Client: The target is a 2Fe-2S ferredoxin-type domain-containing protein from Chlamydiota: MVKIKFHQAQKELNVSSGSEFLDIPGLPIQFGCKHGTCGTCSIRILCGMENLTKISPREGQTLKQKDLDPTHRLACQCAINGPVEIF

The starting nanobody is: QVQLVESGGGLVQAGGSLRLSCAASGAISSIALFTWFRQAPGKEREFVAAVIVSNGSLTYLPSVKGRFTISRDNAKNTVYLQMSSLKPEDTAVYYCGGATGYDYYTGKSKTYWGQGTQVTVSS

Predicted complex (target, then binder):
Amino acid sequence: MVKIKFHQAQKELNVSSGSEFLDIPGLPIQFGCKHGTCGTCSIRILCGMENLTKISPREGQTLKQKDLDPTHRLACQCAINGPVEIF
Amino acid sequence: QVQLVESGGGLVQAGGSLRLSCAASGAISSIALFTWFRQAPGKEREFVAAVIVSNGSLTYLPSVKGRFTISRDNAKNTVYLQMSSLKPEDTAVYYCGGATGYDYYTGKSKTYWGQGTQVTVSS
Repeated sequence: MVKIKFHQAQKELNVSSGSEFLDIPGLPIQFGCKHGTCGTCSIRILCGMENLTKISPREGQTLKQKDLDPTHRLACQCAINGPVEIF
Repeated sequence: QVQLVESGGGLVQAGGSLRLSCAASGAISSIALFTWFRQAPGKEREFVAAVIVSNGSLTYLPSVKGRFTISRDNAKNTVYLQMSSLKPEDTAVYYCGGATGYDYYTGKSKTYWGQGTQVTVSS
């Protein structure tokens, strides 16, 4: 089990390692296209970025187009393999 | 390699003020986010404040907003946490963190931590 902590929403969950954010019920995240192109599911990673799946060129391009610095990820493109703390 | 060294902790009475410093050295140009976290005995680590390097955007734990201020002095490569209106519940070890974010080409990311500085607020 790995922990996800949302500091703004004051919520934490324990999920199986390898879980995709799209498949985790009850996350305080708004999803849109789910393909990494609209940016609606952007989240700010406070620590534990290394525990998320490797960023793809598509996700990176979308983040740049939305003027989001490299501390952000698109949750719809992420799975979790260790502890992560999100704002 | 990045090194972070906290200082400025100590004993202070409730209602008092204290300024924490985090001196950053090494490959600090790789840091995209500076943070303060705290951990009280028997409790989980708690986020306190963050500053995004690229645009200066600030984020605070709701319970400290209005009482704590995070800032940077780029000339000294130092991050500060100004704490005012301190309460006994602010008692904790305060940790400075620095995160690189993802590297677009390698996919690597890293978070660096200081060793912490003790803050004790007496009633």

Consultant: Every structure and outcome here is a model prediction rather than a measurement.

Client: Numbering each chain sequentially, would T to S at position 106 hurt how the binder sticks?

Consultant: No, likely no real effect. This CDR3 residue hydrogen-bonds to target K54 through its backbone, which serine does too.

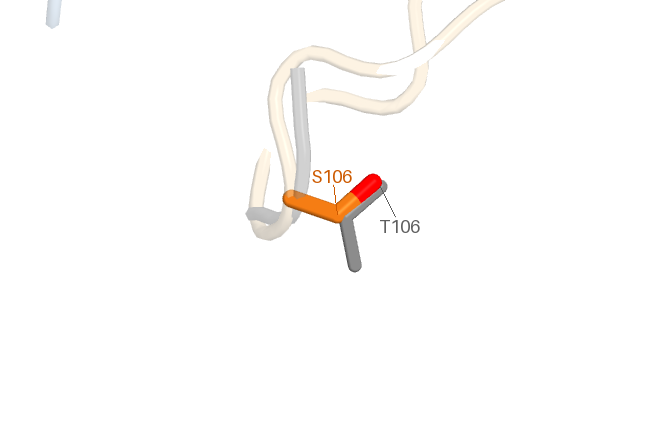
T to S at position 106, with no target residue near enough to draw; close-ups show old side chains gray, new ones orange and target residues blue. Only one of the repeated predictions is pictured each time, with dashes for its possible hydrogen bonds; some don't hold up in repeat predictions, and the text doesn't count them.

Client: Does S to D at position 29 strengthen binding?

Consultant: No, predicted binding stays about the same. Neither residue makes lasting contact with the target from this CDR1 position.

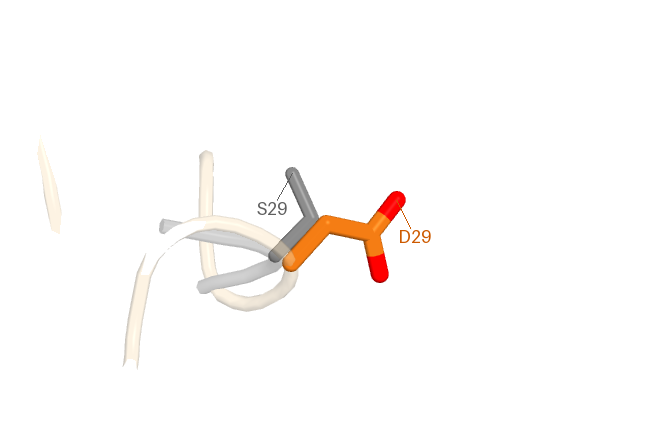
S to D at position 29, with no target residue in range.

Client: Which way does binding move with A to M at position 99 plus G to W at position 101?

Consultant: Nowhere; the prediction stays flat. In CDR3, M99 reaches target I45, M49 and T71, and W101 rests on P70, where the small originals only grazed the surface. Binder Y102 gains other contacts but loses target L63 and its backbone bond to P70, so gains and losses may cancel.

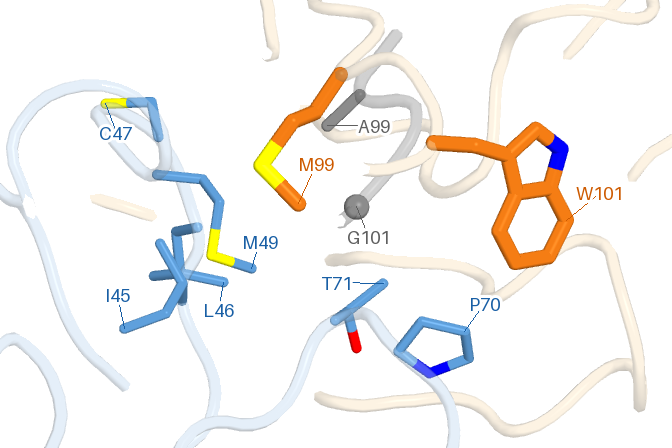
A to M at position 99 and G to W at position 101, near target I45, M49, P70 and T71.

Client: What is the expected outcome of A to G at position 32 with Y to N at position 104?

Consultant: Likely severely impaired, with no reliable binding pose. A32 in CDR1 brushed target P70 and T71, while Y104 in CDR3 lay against P57 and G60. Glycine may loosen its loop and asparagine removes a ring, but their effects can't be separated.

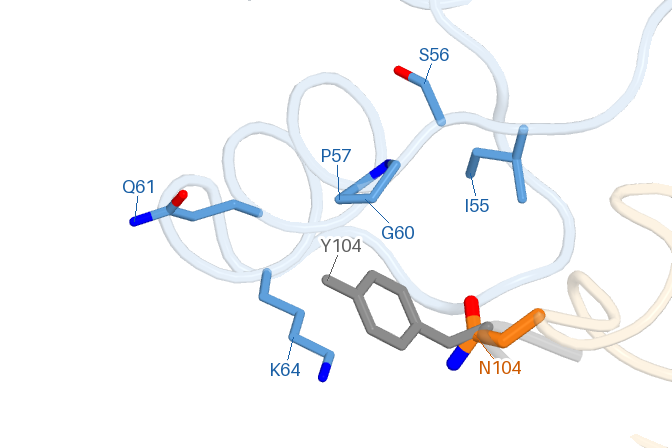
Y to N at position 104, overlaid on the earlier pose near target P57 and G60.

Client: Is complex formation favoured or disfavoured by Y to H at position 104?

Consultant: Neither, by the prediction. Histidine gives up the contacts with target P57 and G60, which suggests they contribute little.

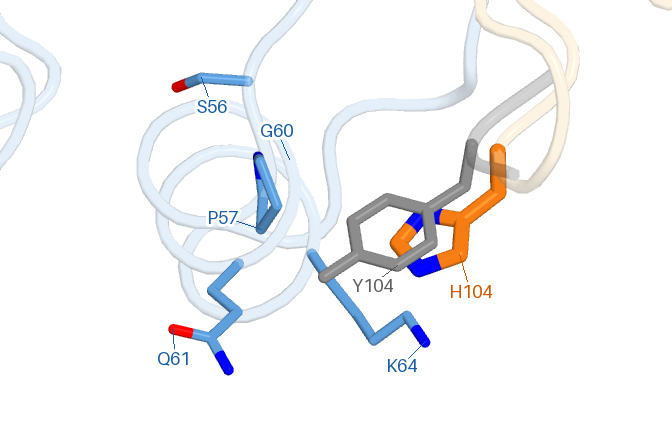
Y to H at position 104, near target P57 and G60.

Client: Would L to I at position 33 hurt binding?

Consultant: No, likely no real effect. Both isomers meet target L46 and T71 from CDR1. Elsewhere, binder T111 gains a hydrogen bond to target E50, and binder T59 loses one to R44.

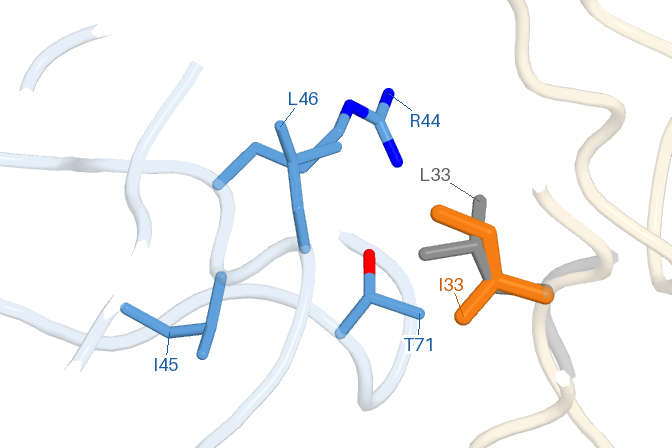
L to I at position 33, near target L46 and T71.

Client: Does T to L at position 59 strengthen binding?

Consultant: Yes, it's predicted to. This CDR2 residue loses its hydrogen bond to target R44 but stays against F87, whose ring probably suits a larger, greasier partner. Binder T111 also gains target C47, while binder L33 leaves T71. This mutant becomes the running best.

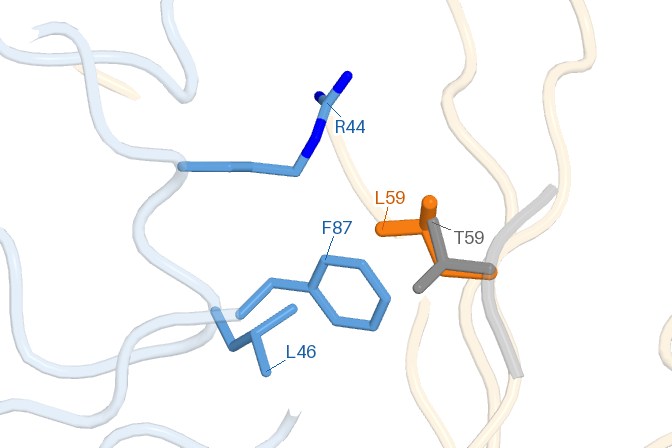
T to L at position 59, near target R44, L46 and F87.

Client: Which way does binding move with A to H at position 32 plus I to V at position 52?

Consultant: Upward, in the prediction. H32 rests on target P70, where alanine only brushed T71. The shorter V52 in CDR2 eases away from target R44, and binder L33 now meets that arginine. A ring against proline is a plausible gain, but neither mutation can be credited alone. Both join the running best.

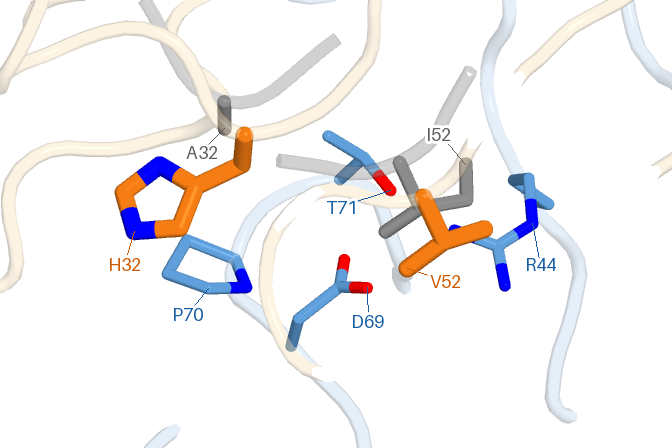
A to H at position 32 and I to V at position 52, near target R44, D69, P70 and T71.

Client: What is expected from L to I at position 33 in this new background?

Consultant: Likely impaired relative to the running best. Leucine lies against target R44 and L46; isoleucine trades both for T71, although binder V52 regains R44. The mutation was neutral earlier, so branching position seems to matter once the neighbours change.

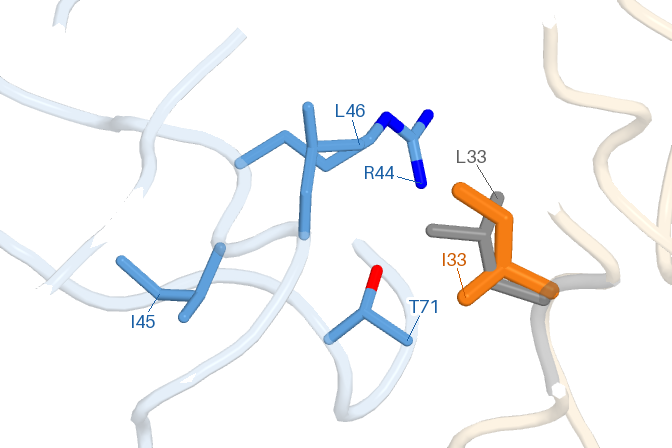
L to I at position 33, near target R44, L46 and T71.

Client: Is complex formation favoured or disfavoured by L to M at position 59?

Consultant: Neither; it's predicted to be unaffected. Methionine, also hydrophobic, covers target R44 and F87 as leucine now does.

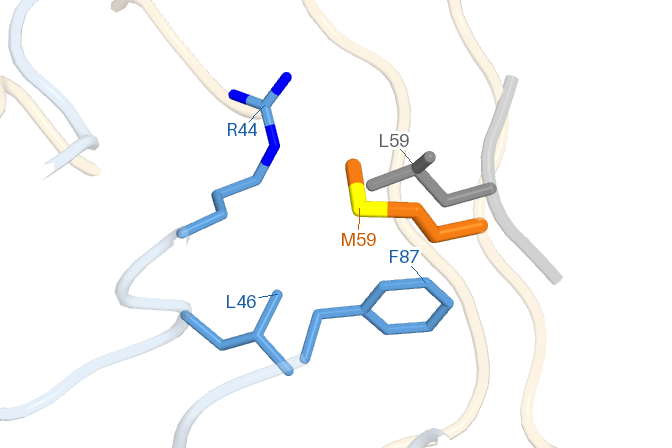
L to M at position 59, near target R44 and F87.

Client: Would Y to W at position 102 hurt binding?

Consultant: No, likely no real effect. Both CDR3 rings nestle among target M49, I55, L63 and P70 and keep the backbone bond to P70. Tryptophan trades R73 for G60 and adds hydrogen bonds to the target backbone at P70 and H72, without evident benefit.

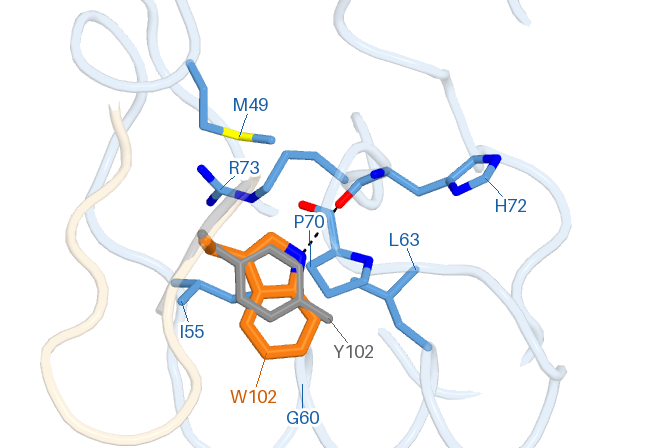
Y to W at position 102, among target M49, I55, L63, P70 and H72.

Client: Does T to V at position 111 strengthen binding?

Consultant: Yes, predicted binding is stronger, and V111 joins the running best. Contacts don't explain it: threonine sat against target C47, while valine only grazes L46 and C47. Perhaps replacing a hydroxyl with a methyl suits CDR3 beside these nonpolar residues.

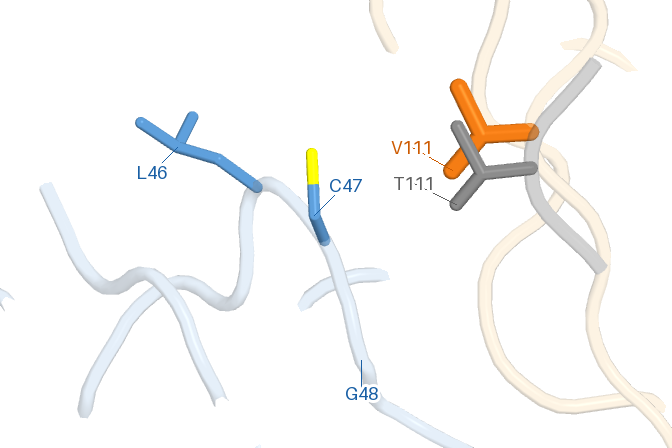
T to V at position 111, near target L46 and C47.

Client: Which way does binding move with S to D at position 109?

Consultant: Downward, as modelled. This CDR3 residue still touches target M49, but aspartate puts a negative charge near target E50, and the two probably repel.

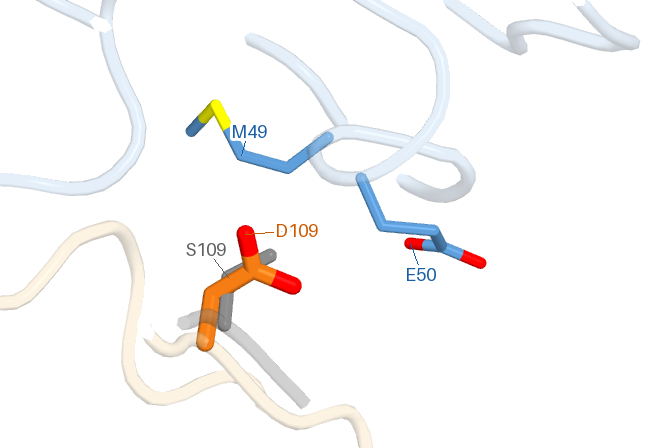
S to D at position 109, near target M49 and E50.

Client: What is the expected outcome of L to G at position 33?

Consultant: Likely far weaker binding. Glycine hardly reaches target R44, and binder Y102 loses its side-chain contacts with target L63 and P70. Leucine may therefore help seat the wider interface.

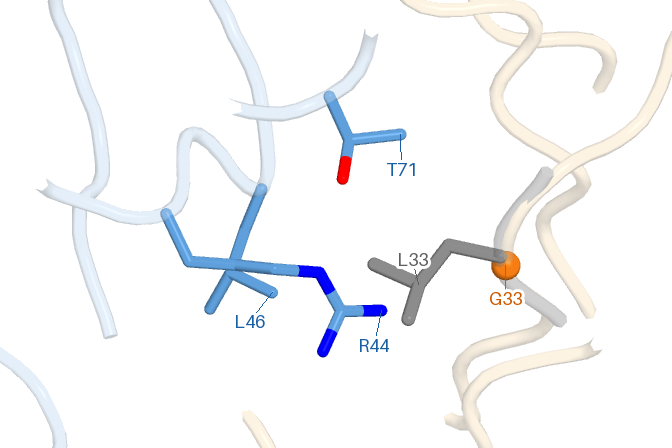
L to G at position 33, near target R44, L46 and T71.

Client: Is complex formation favoured or disfavoured by L to R at position 33?

Consultant: Strongly disfavoured, in the prediction. Arginine hydrogen-bonds to target T71 and the I45 backbone and touches L46, but gives up leucine's contact with R44. The new bonds probably can't repay confining a charge in this partly nonpolar site.

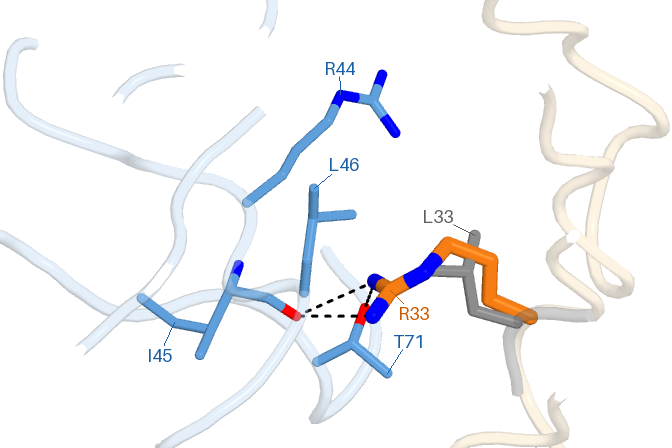
L to R at position 33, near target R44, I45, L46 and T71.

Client: Would Y to F at position 104 hurt binding?

Consultant: No, likely no real effect. Tyrosine has no persistent contact in the running best, and phenylalanine meets target I55 and G60 without benefit. Contacts here again seem to count for little.

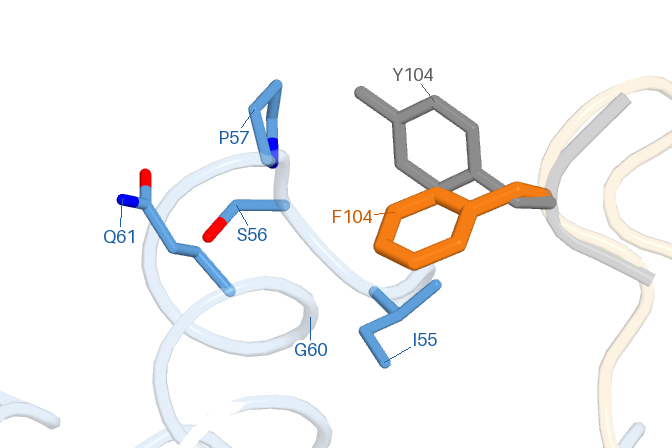
Y to F at position 104, near target I55 and G60.

Client: Does L back to T at position 59 strengthen binding?

Consultant: No, predicted binding gets weaker. Threonine keeps target F87 but loses R44 without recovering its old hydrogen bond, and binder F37 loses target C47. This supports a preference for a longer hydrophobic side chain.

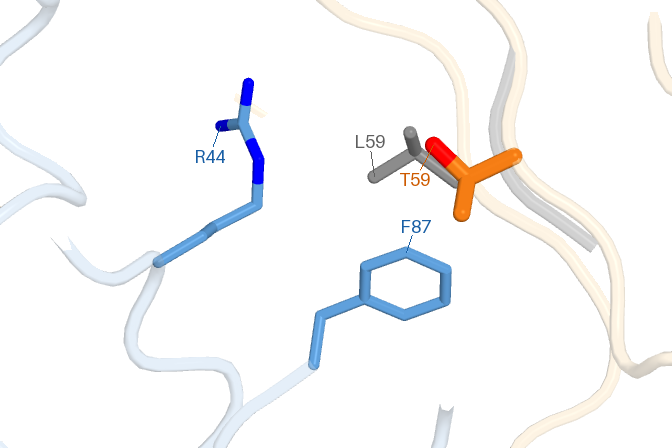
L to T at position 59, near target R44 and F87.

Client: Which way does binding move with L to D at position 33 plus S to A at position 109?

Consultant: Sharply downward, as modelled. D33 replaces leucine's nonpolar contact with a salt bridge to target R44, and A109 keeps target M49. Binder Y102 loses target L63, and binder E44 loses its salt bridge to K5. The other results at position 33 make aspartate the likelier cause, though it isn't isolated.

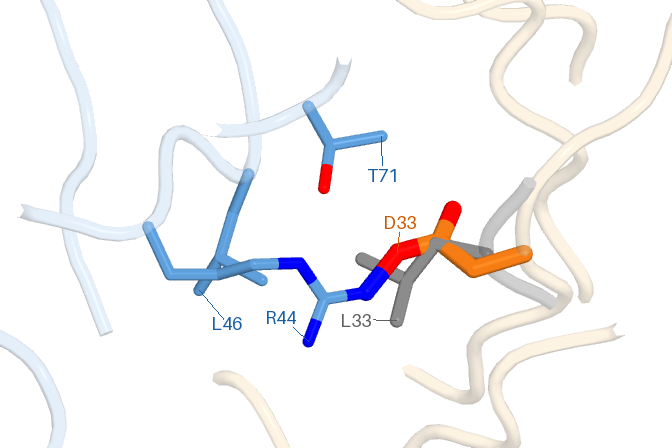
L to D at position 33, near target R44, L46 and T71.

Client: Which design is best overall?

Consultant: The one carrying H32, V52, L59 and V111, which is predicted to bind far better than the start: QVQLVESGGGLVQAGGSLRLSCAASGAISSIHLFTWFRQAPGKEREFVAAVVVSNGSLLYLPSVKGRFTISRDNAKNTVYLQMSSLKPEDTAVYYCGGATGYDYYTGKSKVYWGQGTQVTVSS

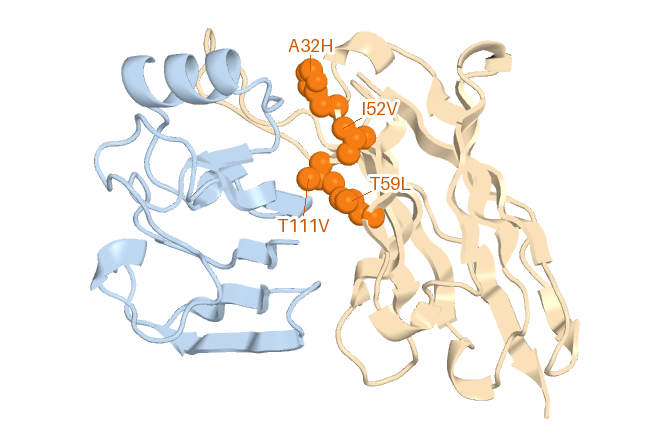
The final complex, target pale blue and binder pale orange, with changed side chains as orange spheres.

Client: What does this target want from a binder?

Consultant: The predictions favour hydrophobic side chains around target R44, L46 and F87: leucine at binder position 33, and leucine or methionine at 59. They also favour a large aromatic at 102 against target I55, L63 and P70, valine over threonine at 111, and H32 together with V52. Binder positions 29, 104 and 106 tolerate the single mutations tried.

The binder framework contributes too, though it is never varied. F37, F47 and W113 cover target H7, L46, C47 and F87, while binder E44 pairs with target K3 and K5, and binder R45 with target E85.

The predictions argue against glycine, charge or, in the later background, isoleucine at binder position 33, threonine at 59, an acid at 109 near target E50, and G32 combined with N104. Extra hydrogen bonds or salt bridges don't by themselves improve predicted binding.